Side-chain choices for a minibinder against a thioesterase domain-containing protein

A protein surface that mixes nonpolar side chains, charged groups and exposed backbone poses a chemical problem: a binder must cover the greasy parts without stripping water from polar groups that it leaves unpartnered. Here the surface belongs to a thioesterase domain-containing protein, and the binder is a helical miniprotein of 63 residues. Every structure and outcome below is a computed prediction, untested by experiment.

Target sequence: MEMPDLTGGFVALLGLKFEEASADRVVISWQVRPELHQPFGIQHGGVYCSVVETAASVGGSLWLADRGTVVGVSNQTDFLRAVRDGELTAVGTPVHRGRSQQLWQVEITDADERLVARGQVRLQNLSRD

Starting binder: SARNSLILVLGIIGVKQGKISLEELRQYLKKHGLFDEKKFNRAEEAKKKDPKSFIRAFNEFRQ

Modelled complex:
């Protein structure tokens, strides 16, 4: 009996908390901490890319459901404001959901609701079989 | 908690994709203290009628 490791991996390492998760909306929060910094003391840009990817993948997976699985094809993330600490919130919503592909947008804000980063992810739907 | 939310979301995705069974998820949720019999039974009934309803029933668990 093989259970996937639901407590490990990159998402767990980043410390992401799912506040909401549905086919139409994904909300993730996390704390910026020194382990997530780039060498000059602001959160690494790759963290935003990873959160954007995770929000899109979760939402896309929930929408596609038993019709198949999703894989990421491209991720475009803009980094708009440097952040050293505090809580960040990502909100992912669908732009397009088709037979073959999906497009999701994700906006990341700080506690004052200032836009910190934003991105889009193109997902490829892989049908069952 | 971040860990609990991760377990719930990934577990639900795994069930919907057929990677794990509802019973395996039940046992995993019990192990981590996240099991709610009423919510689990509603999710099981919803899956029989409409797989999307399964997600809505479990999302109530997180709010």

Each round makes one swap in the binder and compares the result with the best design so far.

1. Ser1Leu puts a nonpolar side chain on the binder's first residue. The starting design cannot be placed reliably on the target, so the serine has no assignable contacts. Predicted affinity is lower, and serine stays. The variant's position is also uncertain, leaving no structural explanation.

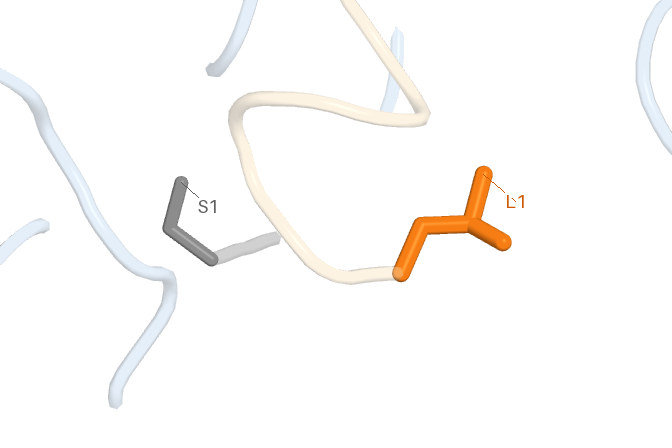
Ser1Leu, with the old binder laid onto the new pose and no target residue near enough to draw; close-ups show the old side chain in gray, the new in orange and target residues in blue. In every panel, a dashed line is a polar contact in that particular model; the text counts only contacts that most of the models share.

2. Ala2Pro stiffens the backbone at the start of helix 1, where the alanine has no defined partner. The variant scores about level with the starting design and is set aside. It still has no dependable placement.

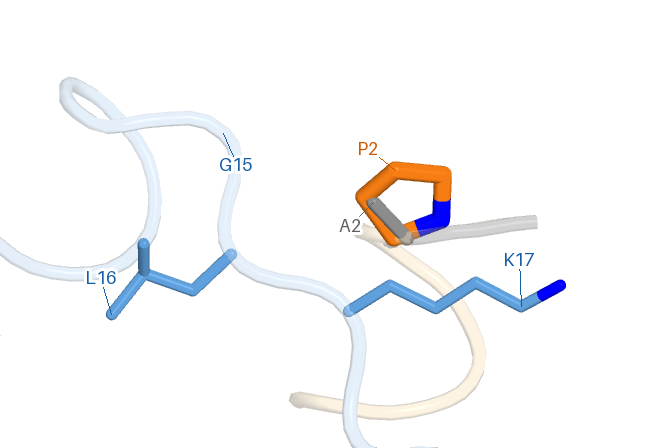
Ala2Pro, with target Gly15, Leu16 and Lys17.

3. Arg62Leu exchanges a long, positive side chain in helix 4, its contacts likewise unknown, for a nonpolar one. Computed binding goes up sharply, and the swap is kept. The binder now takes a defined position, with its Leu62 against target Glu20. Leucine probably fits against the methylene groups of that glutamate, since even a charged residue offers some nonpolar surface.

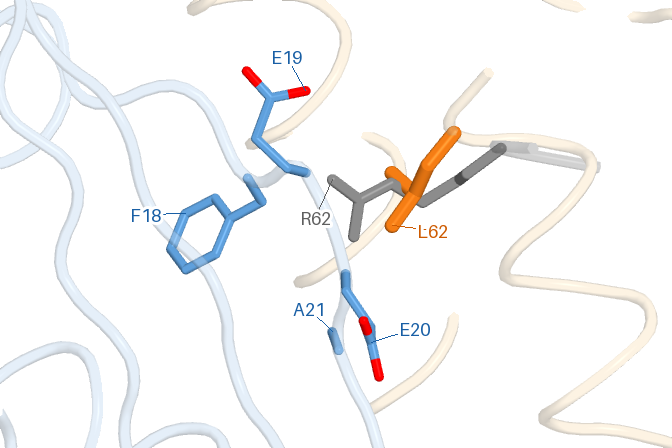
Arg62Leu, with target Phe18, Glu19, Glu20 and Ala21.

4. Leu62Phe puts an aromatic ring in place of the leucine resting on target Glu20. Predicted affinity is far lower, so leucine remains. The complex loses its reliable arrangement, which suggests that the broad, rigid ring fits poorly against this target strand.

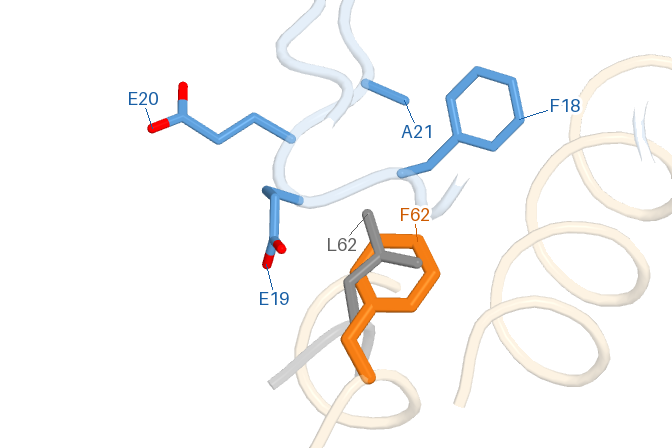
Leu62Phe, beside target Phe18 through Ala21.

5. Leu10Ser makes a helix 1 residue small and polar where it has been lying against target Leu6. The swap is expected to help and is carried forward. Serine hydrogen-bonds to the backbone of target Leu6. Binder Leu6 gains contact with target Thr7, and binder Val9 with target Leu6 and Ala21, while binder Ala2, Val9 and Ile13 leave target Gly15, Val58 and Ser61, respectively. The benefit may come from both the new bond and a resettling of the helix.

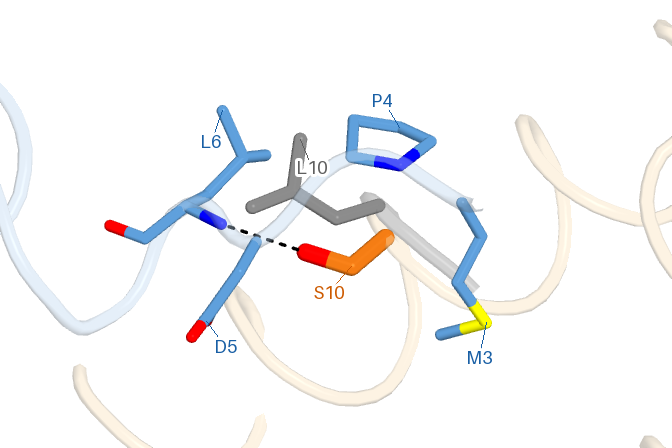
Leu10Ser, with target Met3, Pro4, Asp5 and Leu6.

6. Ile20Val shortens a binder loop residue that touches target Met1 and Met3. Computed binding is essentially unchanged, and isoleucine stays. Valine reaches both methionines, so the extra carbon seems dispensable, although a few contacts shift elsewhere.

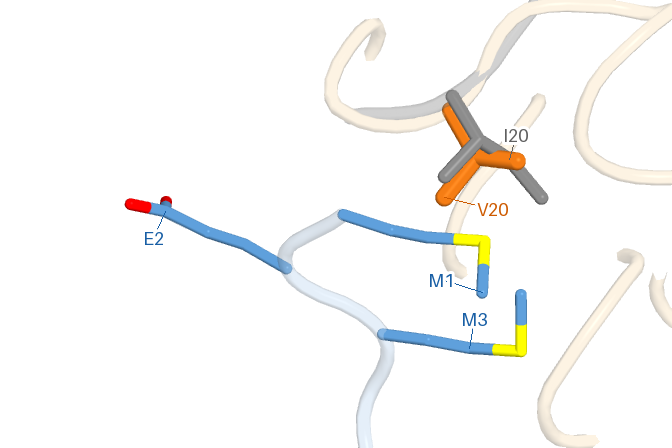
Ile20Val, with target Met1, Glu2 and Met3.

7. Asn59Asp introduces a negative charge in helix 4, where asparagine lies against target Glu20 and hydrogen-bonds to the backbone of target Ala21. The variant scores below the best design so far and is dropped. Aspartate only grazes target Ala21 and Ser22, and the bond is gone. A likely reason is that a carboxylate cannot donate a hydrogen bond as the amide can, and nearby target glutamates may also repel it.

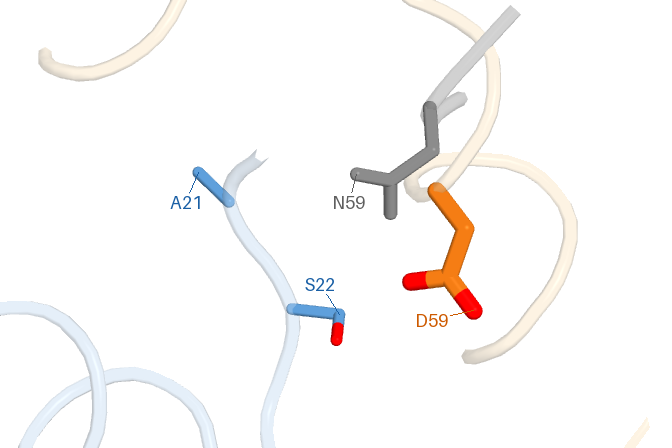
Asn59Asp, with the old binder laid onto the new pose and target Ala21 and Ser22 drawn.

8. Gly11Ala adds a methyl group in helix 1, at a position that just brushes target Met3. Predicted affinity holds steady, and glycine is retained. Alanine generally favors helices, but its contact with that methionine is just as marginal, apparently adding little.

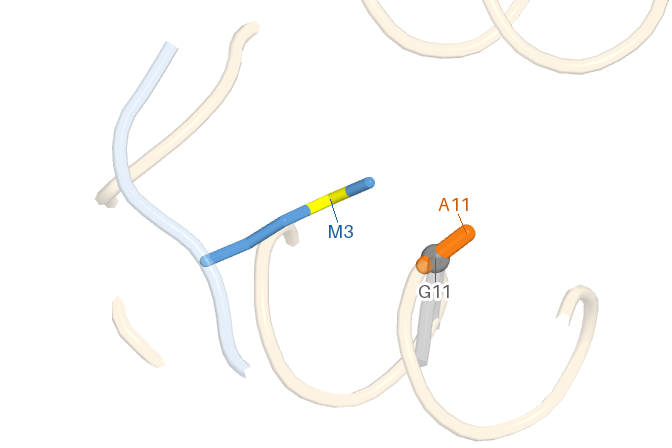
Gly11Ala, with target Met3.

9. Lys52Arg changes the positive group on a helix 4 residue in faint contact with target Asp24. The swap is expected neither to help nor to hurt, and is not adopted. Arginine finds no lasting partner, and the lysine contact it gives up is probably worth little.

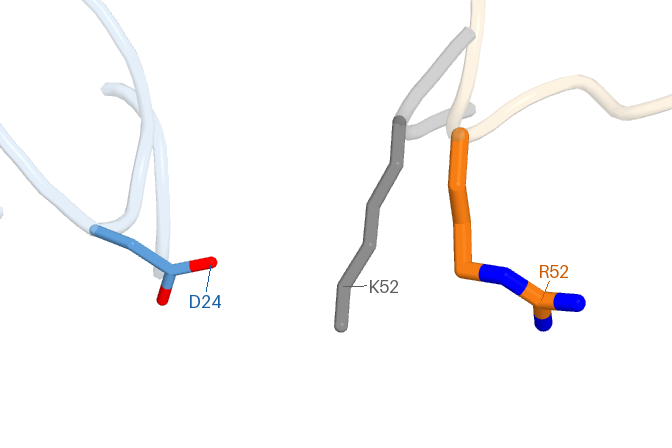
Lys52Arg, with target Asp24.

10. Ser5Phe enlarges a helix 1 residue that sits against target Lys17 and Phe18 and hydrogen-bonds to the latter's backbone. Computed binding goes down steeply, so serine stays. The binder can no longer be placed with confidence. Phenylalanine lacks the hydroxyl, and its bulk probably keeps the helix away from the target strand.

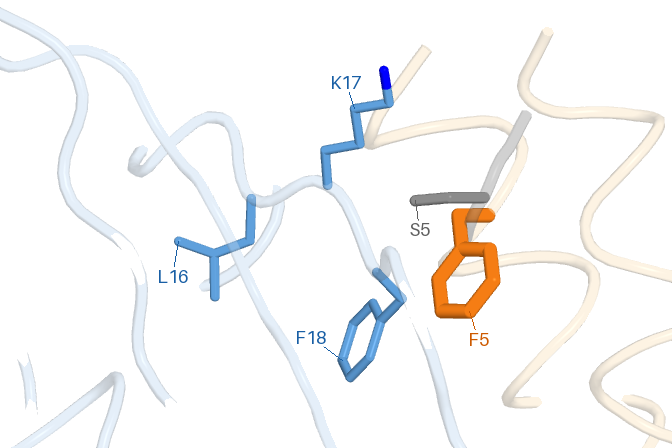
Ser5Phe, with target Leu16, Lys17 and Phe18.

11. Leu62Val shortens the binder leucine that now covers target Glu19 and Glu20. This variant scores far below the best design so far and is discarded. Valine loses both glutamates and merely skims target Phe18, while binder Ile12 parts from target Leu62. Taken with arginine and phenylalanine, this suggests that the position needs leucine's particular reach and shape.

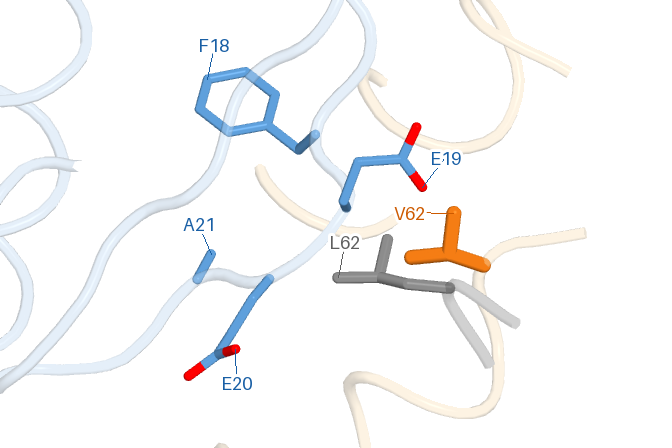
Leu62Val, beside target Phe18 through Ala21.

12. Pro51Ile replaces a proline early in helix 4 that has no persistent contact with the target. Predicted affinity is higher, and isoleucine joins the design. It touches target Ala65 only lightly, but binder Lys16 gains packing and hydrogen bonds with target Ser61. Binder Val9, Ile12 and Ile13 lose contact with target Ala21, Leu62 and Val58, respectively. The effect may be indirect, through a change in how the helices sit; the contacts do not settle it.

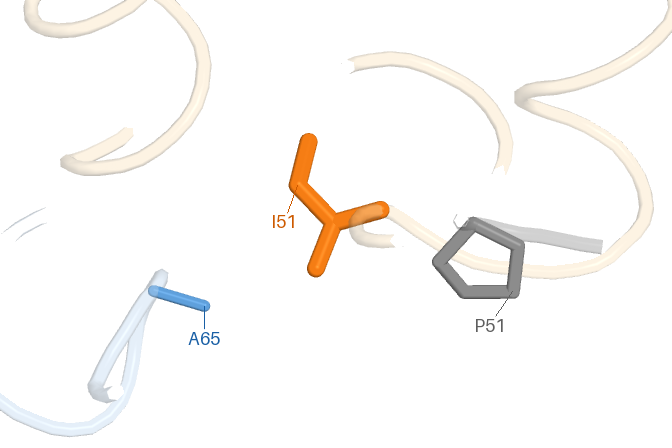
Pro51Ile, with target Ala65.

13. Val9Ile adds a carbon to a helix 1 residue nestled against target Leu6 and Phe18. Computed binding hardly moves, so valine remains. Isoleucine has the same partners, and binder Tyr28 picks up target Met1. Either branched side chain appears to suit this nonpolar patch.

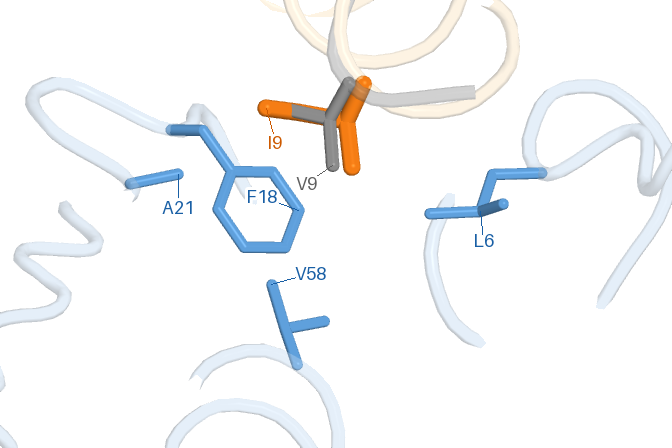
Val9Ile, with target Leu6, Phe18, Ala21 and Val58.

14. Lys52Tyr replaces a lysine that, in the current design, leans on target Ala23 and forms a salt bridge with target Asp24. The variant scores above the best design so far and takes its place. Tyrosine lies against target Ala23, Trp63 and Ala65, and hydrogen-bonds to target Arg67 and the backbone of target Trp63. Its ring and hydroxyl plausibly repay the lost salt bridge, since exposed ion pairs often contribute little in water.

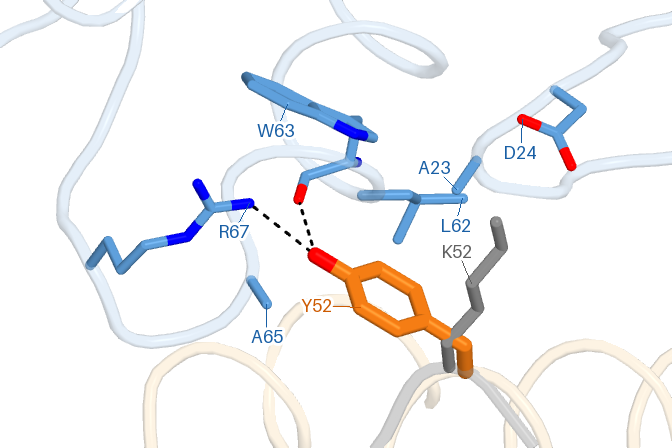
Lys52Tyr, with target Ala23, Asp24, Trp63, Ala65 and Arg67.

15. Ala2Pro returns in a design where the alanine rests on target Lys17. Predicted affinity is about the same, and alanine stays. Proline keeps that contact and is probably tolerated because a helix's first turn does not need the backbone NH that proline lacks.

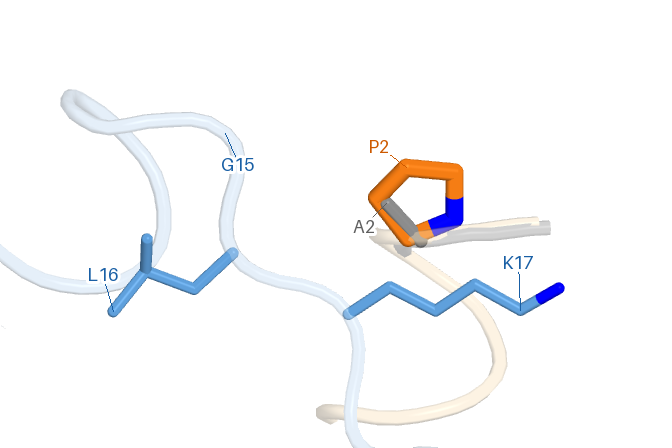
Ala2Pro, beside target Gly15, Leu16 and Lys17.

16. Lys16Ala trims a helix 1 lysine that contacts target Ser61 and Ala65, hydrogen-bonding to that serine's side chain and to the backbones of target Ser61, Ala65 and Gly68. Computed binding goes up, and the swap is kept. The alanine's backbone now hydrogen-bonds to the backbone of target Asp66. Binder Val9, Ile12 and Ile13 regain the partners lost in round 12, though binder Tyr52 leaves target Ala65. The smaller residue may let helix 1 seat more closely while avoiding the cost of immobilizing and dehydrating a lysine.

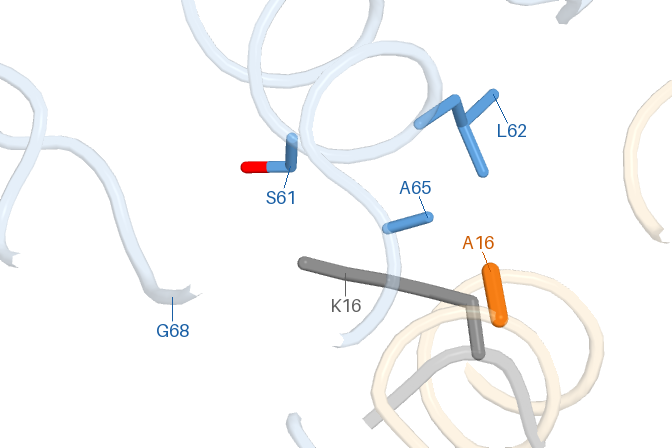
Lys16Ala, with target Ser61, Leu62, Ala65 and Gly68.

The best design overall is Leu10Ser/Lys16Ala/Pro51Ile/Lys52Tyr/Arg62Leu. Its predicted affinity is far higher than that of the start, and its interface is modelled with confidence.

Final binder: SARNSLILVSGIIGVAQGKISLEELRQYLKKHGLFDEKKFNRAEEAKKKDIYSFIRAFNEFLQ

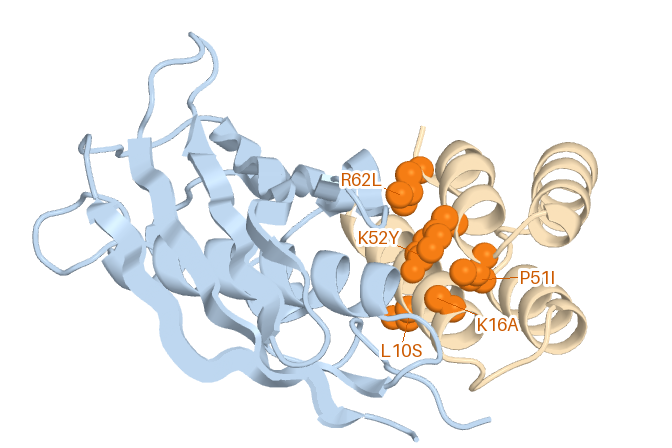
The whole final complex, with the target in pale blue, the binder in pale orange and side chains that differ from the start as orange spheres.

For this target, the predictions favor an interface carried by binder helices 1 and 4. On helix 1, they favor small hydroxyl side chains at positions 5 and 10, bonded to the backbones of target Phe18 and Leu6, and alanine over lysine at position 16. Alongside these, binder Leu6, Val9, Ile12 and Ile13 cover a nonpolar surface that includes target Leu6, Phe18, Val58 and Leu62. Of that group only position 9 is varied, and it accepts valine or isoleucine.

On helix 4, the predictions favor isoleucine over proline at position 51, tyrosine at 52 to reach target Trp63 and Arg67, a neutral amide at 59 for the backbone of target Ala21, and leucine at 62 against target Glu19 and Glu20. They argue against a bulky ring at binder position 5, a carboxylate at 59, and arginine, phenylalanine or valine at 62. Although the site has many acidic residues, computed binding appears to depend more on close fit and hydrogen bonds to the target's backbone than on positive charge.